Substitutions in a nanobody designed against a VOC domain-containing protein

The starting design was this nanobody (VHH): QVQLVESGGGLVQAGGSLRLSCAASGRKYNRIIEGWFRQAPGKERDIVAAIVSGLRLTYYADSVKGRFTISRDNAKNTVYLQMNSLKPEDTAVYYCNALYVDILNGREEESWGQGTQVTVSS

Its target was a VOC domain-containing protein, possibly one domain of it: MELGAFSVSLTVKDINKSKAFYENLGFQSFGGDPEQHWLIMKNGSCVIGLFQGMFEQNILTFNPGWNQEAENMDWFTDVRDLQKQLKEKGIKILSEADEAGEGPESFTIEDPDGNPILIDQHR

Backbone model:
Amino acid sequence: MELGAFSVSLTVKDINKSKAFYENLGFQSFGGDPEQHWLIMKNGSCVIGLFQGMFEQNILTFNPGWNQEAENMDWFTDVRDLQKQLKEKGIKILSEADEAGEGPESFTIEDPDGNPILIDQHR
Amino acid sequence: QVQLVESGGGLVQAGGSLRLSCAASGRKYNRIIEGWFRQAPGKERDIVAAIVSGLRLTYYADSVKGRFTISRDNAKNTVYLQMNSLKPEDTAVYYCNALYVDILNGREEESWGQGTQVTVSS
């Protein structure tokens, strides 16, 4: 099972302080605006989002059909098929993708410790 | 374009309650962060509460924890802010916000309501 590109959304208390910290780890700003309380940072293929005041837990995100550069892959498993396969394995889906149709859709799950996971297809 | 329409503001005595509503219309995104901000006279606009659709994740500013509750009615595409035990310090214009971010490619779309006045008298 392949889930696509990976990124992490981090909850932060002071986005400017966090930005400076990740810059010291070699991350560079890629998108967003700290004055609007969100910022995307990259270090090579590592992608993180900083979000101030928007959620209480960090979120793992996968993008079916994209590589790490947000480029369409020639072959991938559609998000609706991923959801179906996970249901067959006994994994609870918190917010379901609509299983009808094609194109962009998303679903959410939690791991056994309640860590949120977003499966978000943009194609 | 997503349009946000707030309602429920007004004048209330300290210790009272109000419920703000934010109805959304227009195109929907698969994953959005919806929230309430407020701006008191002479101050910057500050986050009050937020909810991430589909994940049951919320955020509350420390100043409102235990008093305010954010919730969402998916059928009505409406976000609510229940404000209890109101204090004069809660007096502000309250703004509804919806934010979509695609972290991997950095694309975003953000929408704001026009604001609704909440005034808490002593």

The nanobody lay across the target's strands and adjoining loops. With each chain numbered sequentially, not by an antibody scheme, binder Ile33 in CDR1 and Ala50, Val52, Leu57 and Tyr59 in CDR2 gathered around target Met54 and Phe55. Binder Leu55 reached target Ile59, Thr108 and Pro116, while CDR3 covered target Trp38, Ile40, Phe51, Trp66 and His122.

All structures and effects on binding were computed, not measured by experiment. Each variant was compared with the parent sequence, meaning the best design at that point.

1. N30G removed the side chain of binder Asn30, whose backbone hydrogen-bonded to target Ser106. With this substitution, affinity was predicted to stay about level, and the parent was retained. Glycine preserved the backbone bond, suggesting that the side chain contributed little here.

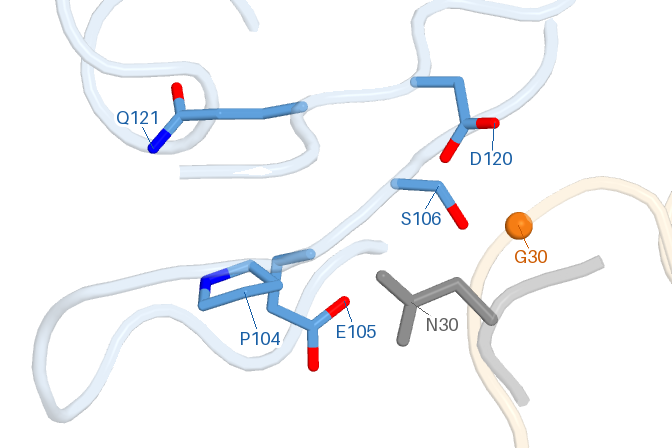
N30G near target Pro104, Glu105 and Ser106, with the old side chain gray, the new residue orange and the target blue. In every panel, a dashed line is a polar contact in that particular model; a bond that most other predictions lack is treated as absent in the text.

2. Y59K replaced the binder tyrosine lying along the target's Gly53 to Glu56 loop. I'd call it a loss for predicted binding, and it was dropped. Lysine added a salt bridge to target Glu56, but binder Thr58 and Leu104 lost backbone hydrogen bonds, and binder Arg56 approached the like-charged target Lys92. A charge pair apparently could not replace the flat ring.

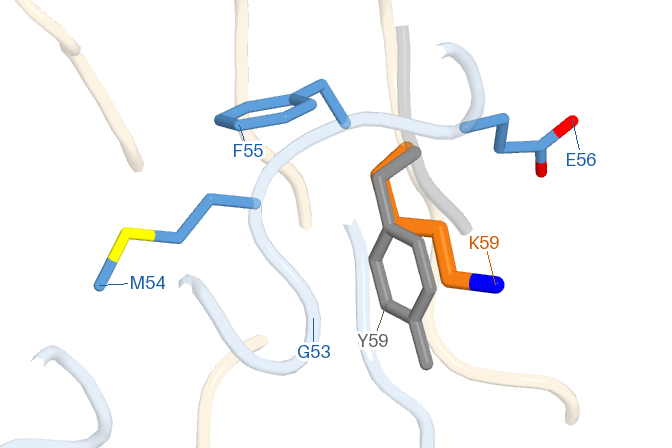
Y59K beside target Gly53, Met54, Phe55 and Glu56.

3. E108Y/E110N changed binder Glu108, which rested on target Trp38, and Glu110, which grazed target Gln36. The variant was a stronger predicted binder and became the parent sequence. Tyr108 stayed against Trp38, and Asn110 hydrogen-bonded to Gln36. Aromatic packing, the new bond or the removal of two negative charges could each have helped.

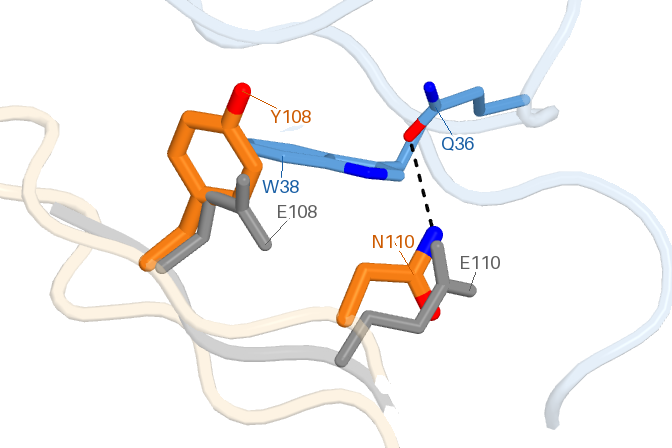
E108Y/E110N with target Gln36 and Trp38.

4. I103L altered the binder residue touching target Ile40 and Phe51. Affinity was predicted to rise, and the substitution was carried forward. Leucine kept Phe51 and exchanged Ile40 for target Ser7 and Gly49. Since these side chains are isomers, the gain probably came from shape, with leucine's more distant branch fitting the strands better.

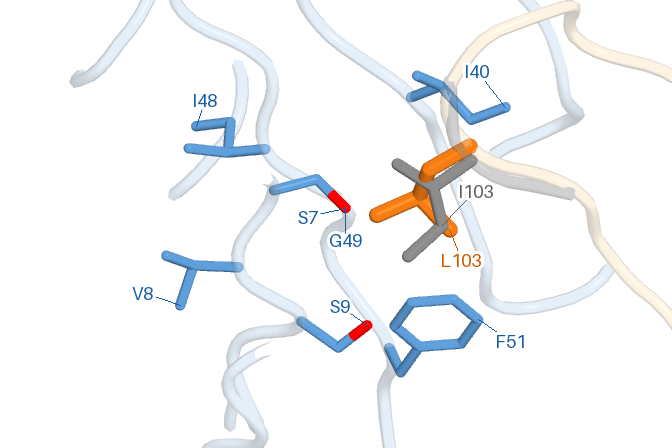
I103L among target Ser7, Ile40, Gly49 and Phe51.

5. Y59F removed the hydroxyl from the binder ring on the target's Gly53 to Glu56 loop. I'd call it neutral for modelled binding, so tyrosine stayed. Phenylalanine touched the same residues, implying that the ring mattered more than its hydroxyl.

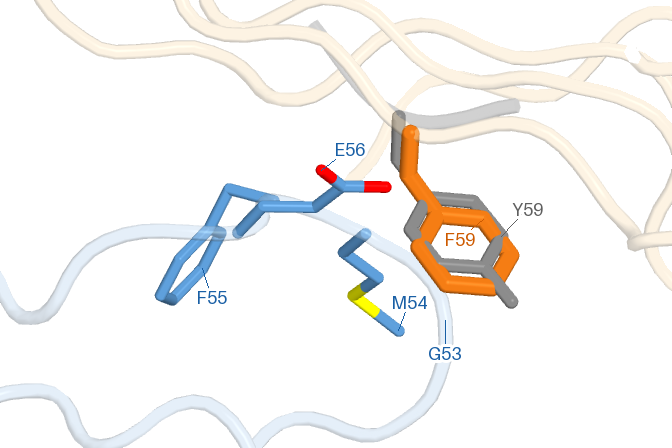
Y59F along the target loop from Gly53 to Glu56.

6. N30L/L103K/N105S replaced binder Asn30, then bonded to target Glu105; Leu103, on target Ser7, Gly49 and Phe51; and Asn105, which brushed target Phe30, Trp66 and Ala70. The variant was predicted to bind far more weakly than its parent. The nanobody shifted, Leu30 met target Pro104 and His122, Lys103 only skimmed Pro104, and Ser105 had no lasting partner. Charge at a hydrophobic site was a plausible cause, though not isolated.

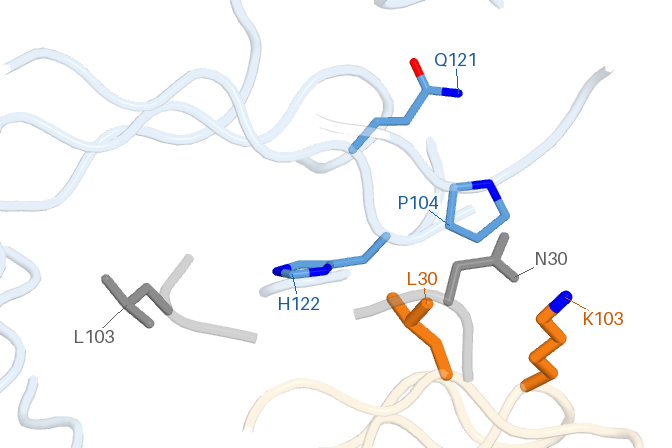
L103K and N30L near target Pro104, Gln121 and His122, with the old binder overlaid on the new pose.

7. L104Y enlarged a binder residue that touched target Ala5, Trp66 and Gln68 and bonded through its backbone to target Lys42. Predicted affinity fell sharply. Tyrosine gained contacts, including hydrogen bonds to target Gln68 and the Phe6 backbone, but binder Leu103 lost target Ser7 and Gly49. The bulky ring may have unseated its neighbor.

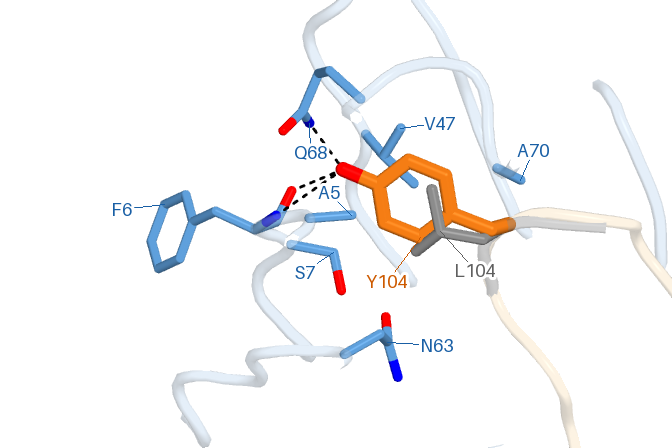
L104Y among target Ala5, Phe6, Val47 and Gln68.

8. L55F/D102I/L104T changed binder Leu55, on target Ile59, Thr108 and Pro116; Asp102, on target Trp66 and His122; and Leu104, on target Ala5, Trp66 and Gln68. I'd call the set a winner for predicted binding, and it entered the parent sequence. Binder Phe55 additionally reached target Ile117 and Leu118, Ile102 offered the same two rings a nonpolar surface, and Thr104 hydrogen-bonded to target Asn63. Any of these might have contributed.

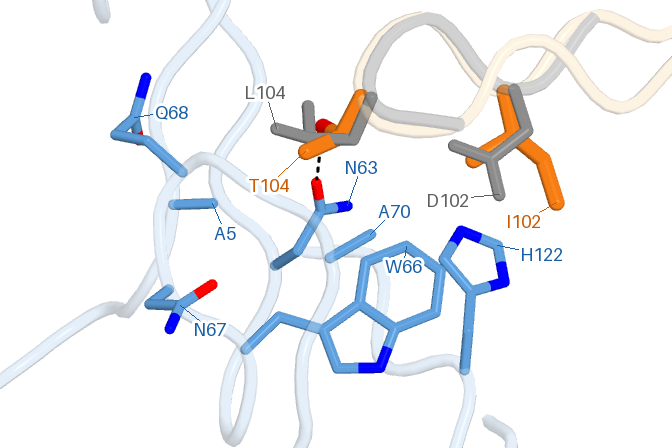
L104T and D102I with target Asn63, Trp66, Gln68 and His122.

9. G54K/Y59R replaced binder Gly54, backbone-bonded to target Thr108, and Tyr59 on the target's Gly53 to Glu56 loop. The variant was a much weaker binder in the model. Lys54 and Arg59 formed salt bridges with target Glu105 and Glu56, respectively, but binder Arg31 left target Leu118, and binder Leu57 left target Phe55 and Gln57. The lost packing seemingly outweighed the new charge pairs.

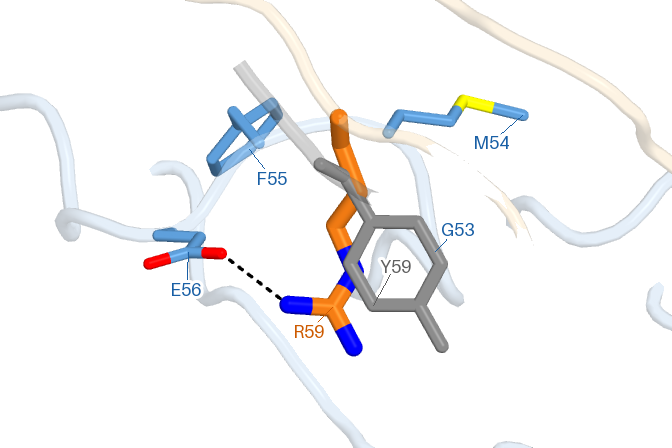
Y59R beside target Gly53, Met54, Phe55 and Glu56.

10. A50N/L103F enlarged binder Ala50, against target Met54, and Leu103, now against target Ser7, Ile48, Gly49 and Phe51. With both in place, affinity was expected to drop steeply. Asn50 bonded to the backbone of target Gly53, while Phe103 kept Phe51 but moved toward target Thr61 and Leu118. Binder Thr104 lost its bond to target Lys42, so the ring may have displaced CDR3, although Asn50 could have shared the blame.

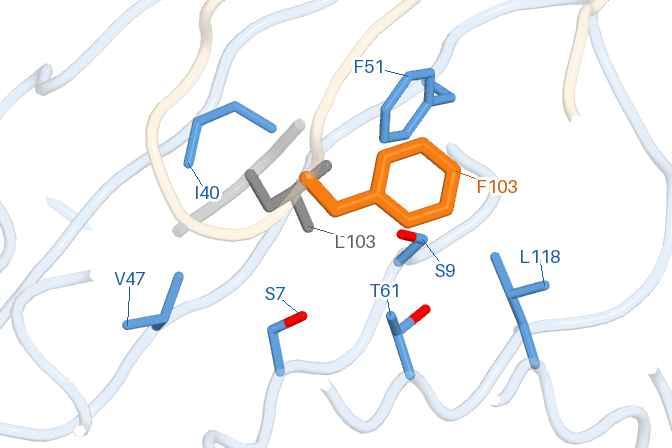
L103F among target Ser7, Phe51, Thr61 and Leu118.

11. A50Y/I102P/L103F changed the same two binder positions plus Ile102, which lay on target Trp66 and His122. I'd call it a heavy loss for predicted binding. The complex could not be modelled reliably, so contacts offered no explanation. Crowding by two rings and proline's restricted backbone remained conjectures.

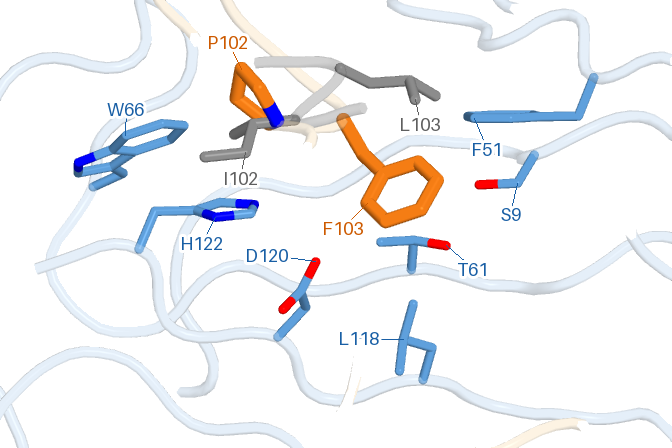
L103F and I102P with target Phe51, Trp66 and His122.

12. F55Y/I102L/Y108F altered binder Phe55, on the target patch around Ile59 and Pro116; Ile102, on target Trp66 and His122; and Tyr108, on target Trp38. The variant was computed to be far weaker than the parent. The binder moved, leaving Tyr55 without a stable contact and Leu102 scarcely reaching Trp66, though Phe108 held Trp38. A hydroxyl may have suited the largely nonpolar patch poorly, but its effect was not separated from the others.

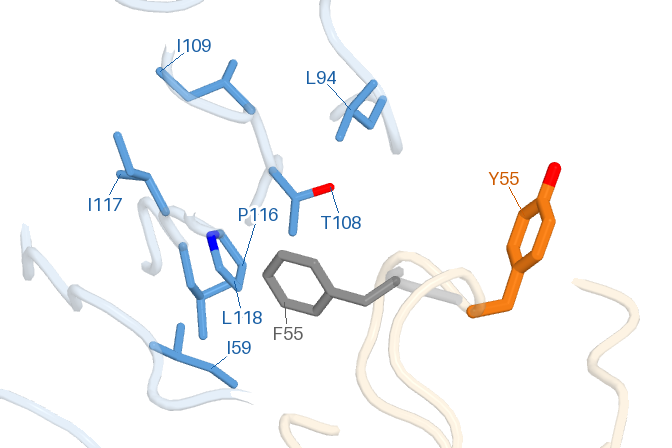
F55Y near target Ile59, Thr108, Pro116 and Leu118.

13. Y59L/L103V shortened binder Tyr59, on the target's Gly53 to Glu56 loop, and Leu103, on the target strands around Gly49. Predicted affinity decreased greatly. No dependable placement emerged, so I could only speculate that the smaller side chains left both surfaces poorly covered.

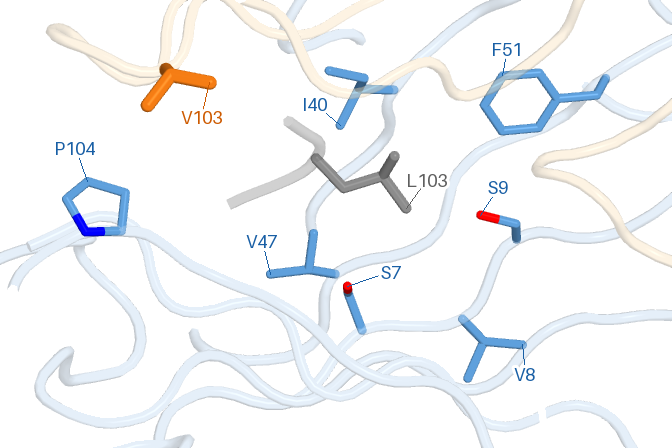
L103V overlaid on the earlier pose, near target Ser7, Ile40 and Phe51.

14. F55W/Y100D/V101W replaced binder Phe55, on the target's Pro116 patch; Tyr100, hydrogen-bonded to target Asp120; and Val101, on target Trp38, Ile40 and Phe51. I'd call it a major setback for modelled binding. Trp55 and Asp100 found no consistent partners, and Trp101 lay instead on target Trp66 and Ala70. Oversized rings and repulsion from Asp120 were both plausible causes.

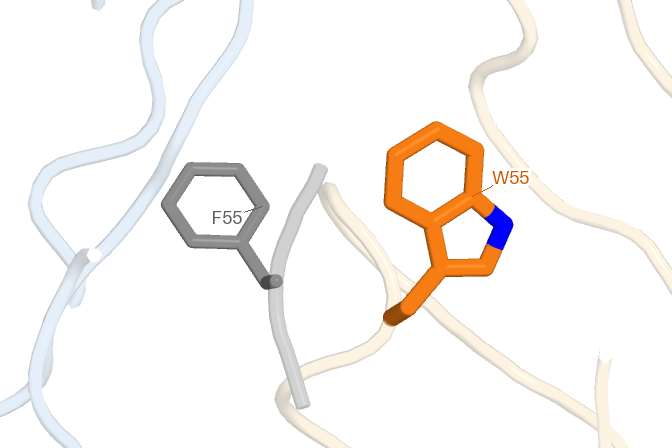
F55W with the old binder overlaid on the new pose and no target residue close enough to draw.

15. Y100W/T104I/G106N changed binder Tyr100, bonded to target Asp120; Thr104, bonded to target Lys42 and Asn63; and Gly106, lightly touching target Phe30 and Ile40. The variant was a far poorer predicted binder. Trp100 rested on target His122, Ile104 on target Val47 and Ala70, and Asn106 bonded to the target backbone from Phe30 to Gly32. These contacts apparently did not repay the hydrogen bonds lost at binder positions 100 and 104 and the packing lost elsewhere.

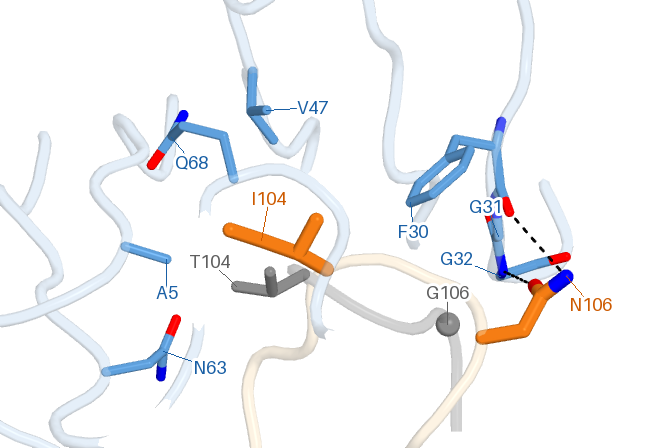
T104I and G106N near target Phe30, Gly31, Val47 and Asn63.

16. N30K replaced binder Asn30, which in this parent hydrogen-bonded to target Ser95 and Ser106. Affinity was predicted to fall markedly, and the parent stood. Lysine bonded to the backbone of target Glu96 and Ser106, but binder Arg31, Leu99 and Val101 lost target Leu118, Trp38 and Ile40, respectively. Because glycine had been tolerated earlier, added length or charge seemed likelier to be responsible than the missing amide.

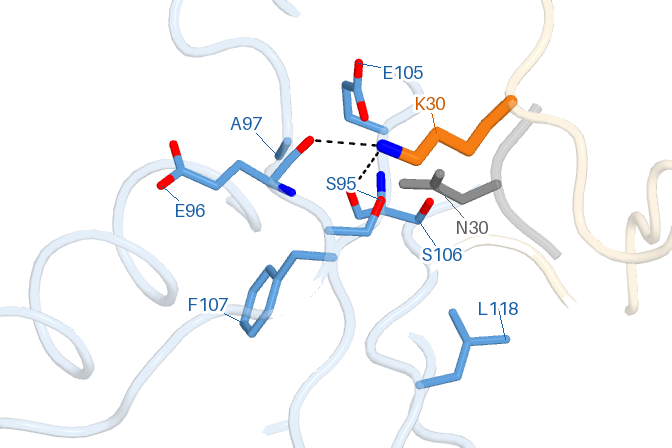
N30K near target Ser95, Glu96, Glu105 and Ser106.

The best design was variant 8, which carried L55F/D102I/I103L/L104T/E108Y/E110N. Its interface was modelled with confidence, and its predicted binding was far better than the starting design's.

Final sequence: QVQLVESGGGLVQAGGSLRLSCAASGRKYNRIIEGWFRQAPGKERDIVAAIVSGFRLTYYADSVKGRFTISRDNAKNTVYLQMNSLKPEDTAVYYCNALYVILTNGRYENSWGQGTQVTVSS

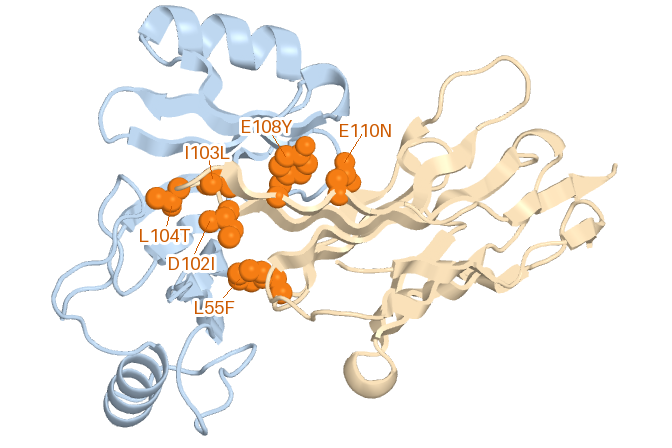
The final complex, with the target pale blue, the binder pale orange and side chains that differ from the start as orange spheres.

The predictions favored closely fitted hydrophobic packing, supported by hydrogen bonds from uncharged side chains. The clearest preferences in the binder were leucine at 103 against target Gly49 and Phe51, a tyrosine or phenylalanine ring at 59 along the target's Met54 loop, and a small residue at 30. Binder Phe55, Ile102 and Thr104 were favored as a group, as were Tyr108 and Asn110 beside target Trp38 and Gln36. Binder Arg31, Leu57 and Val101 also carried the interface, and their packing was often lost in variants predicted to be weaker.

The predictions argued against lysine at binder positions 30 and 59 and tyrosine at 104. Less certainly, since the substitutions came in combinations, they disfavored changing the size or charge of Leu103, enlarging binder Ala50, Phe55 or Val101, and giving up the hydroxyls of Tyr100 and Thr104. New salt bridges and hydrogen bonds tended not to improve predicted binding when the surrounding fit was disturbed.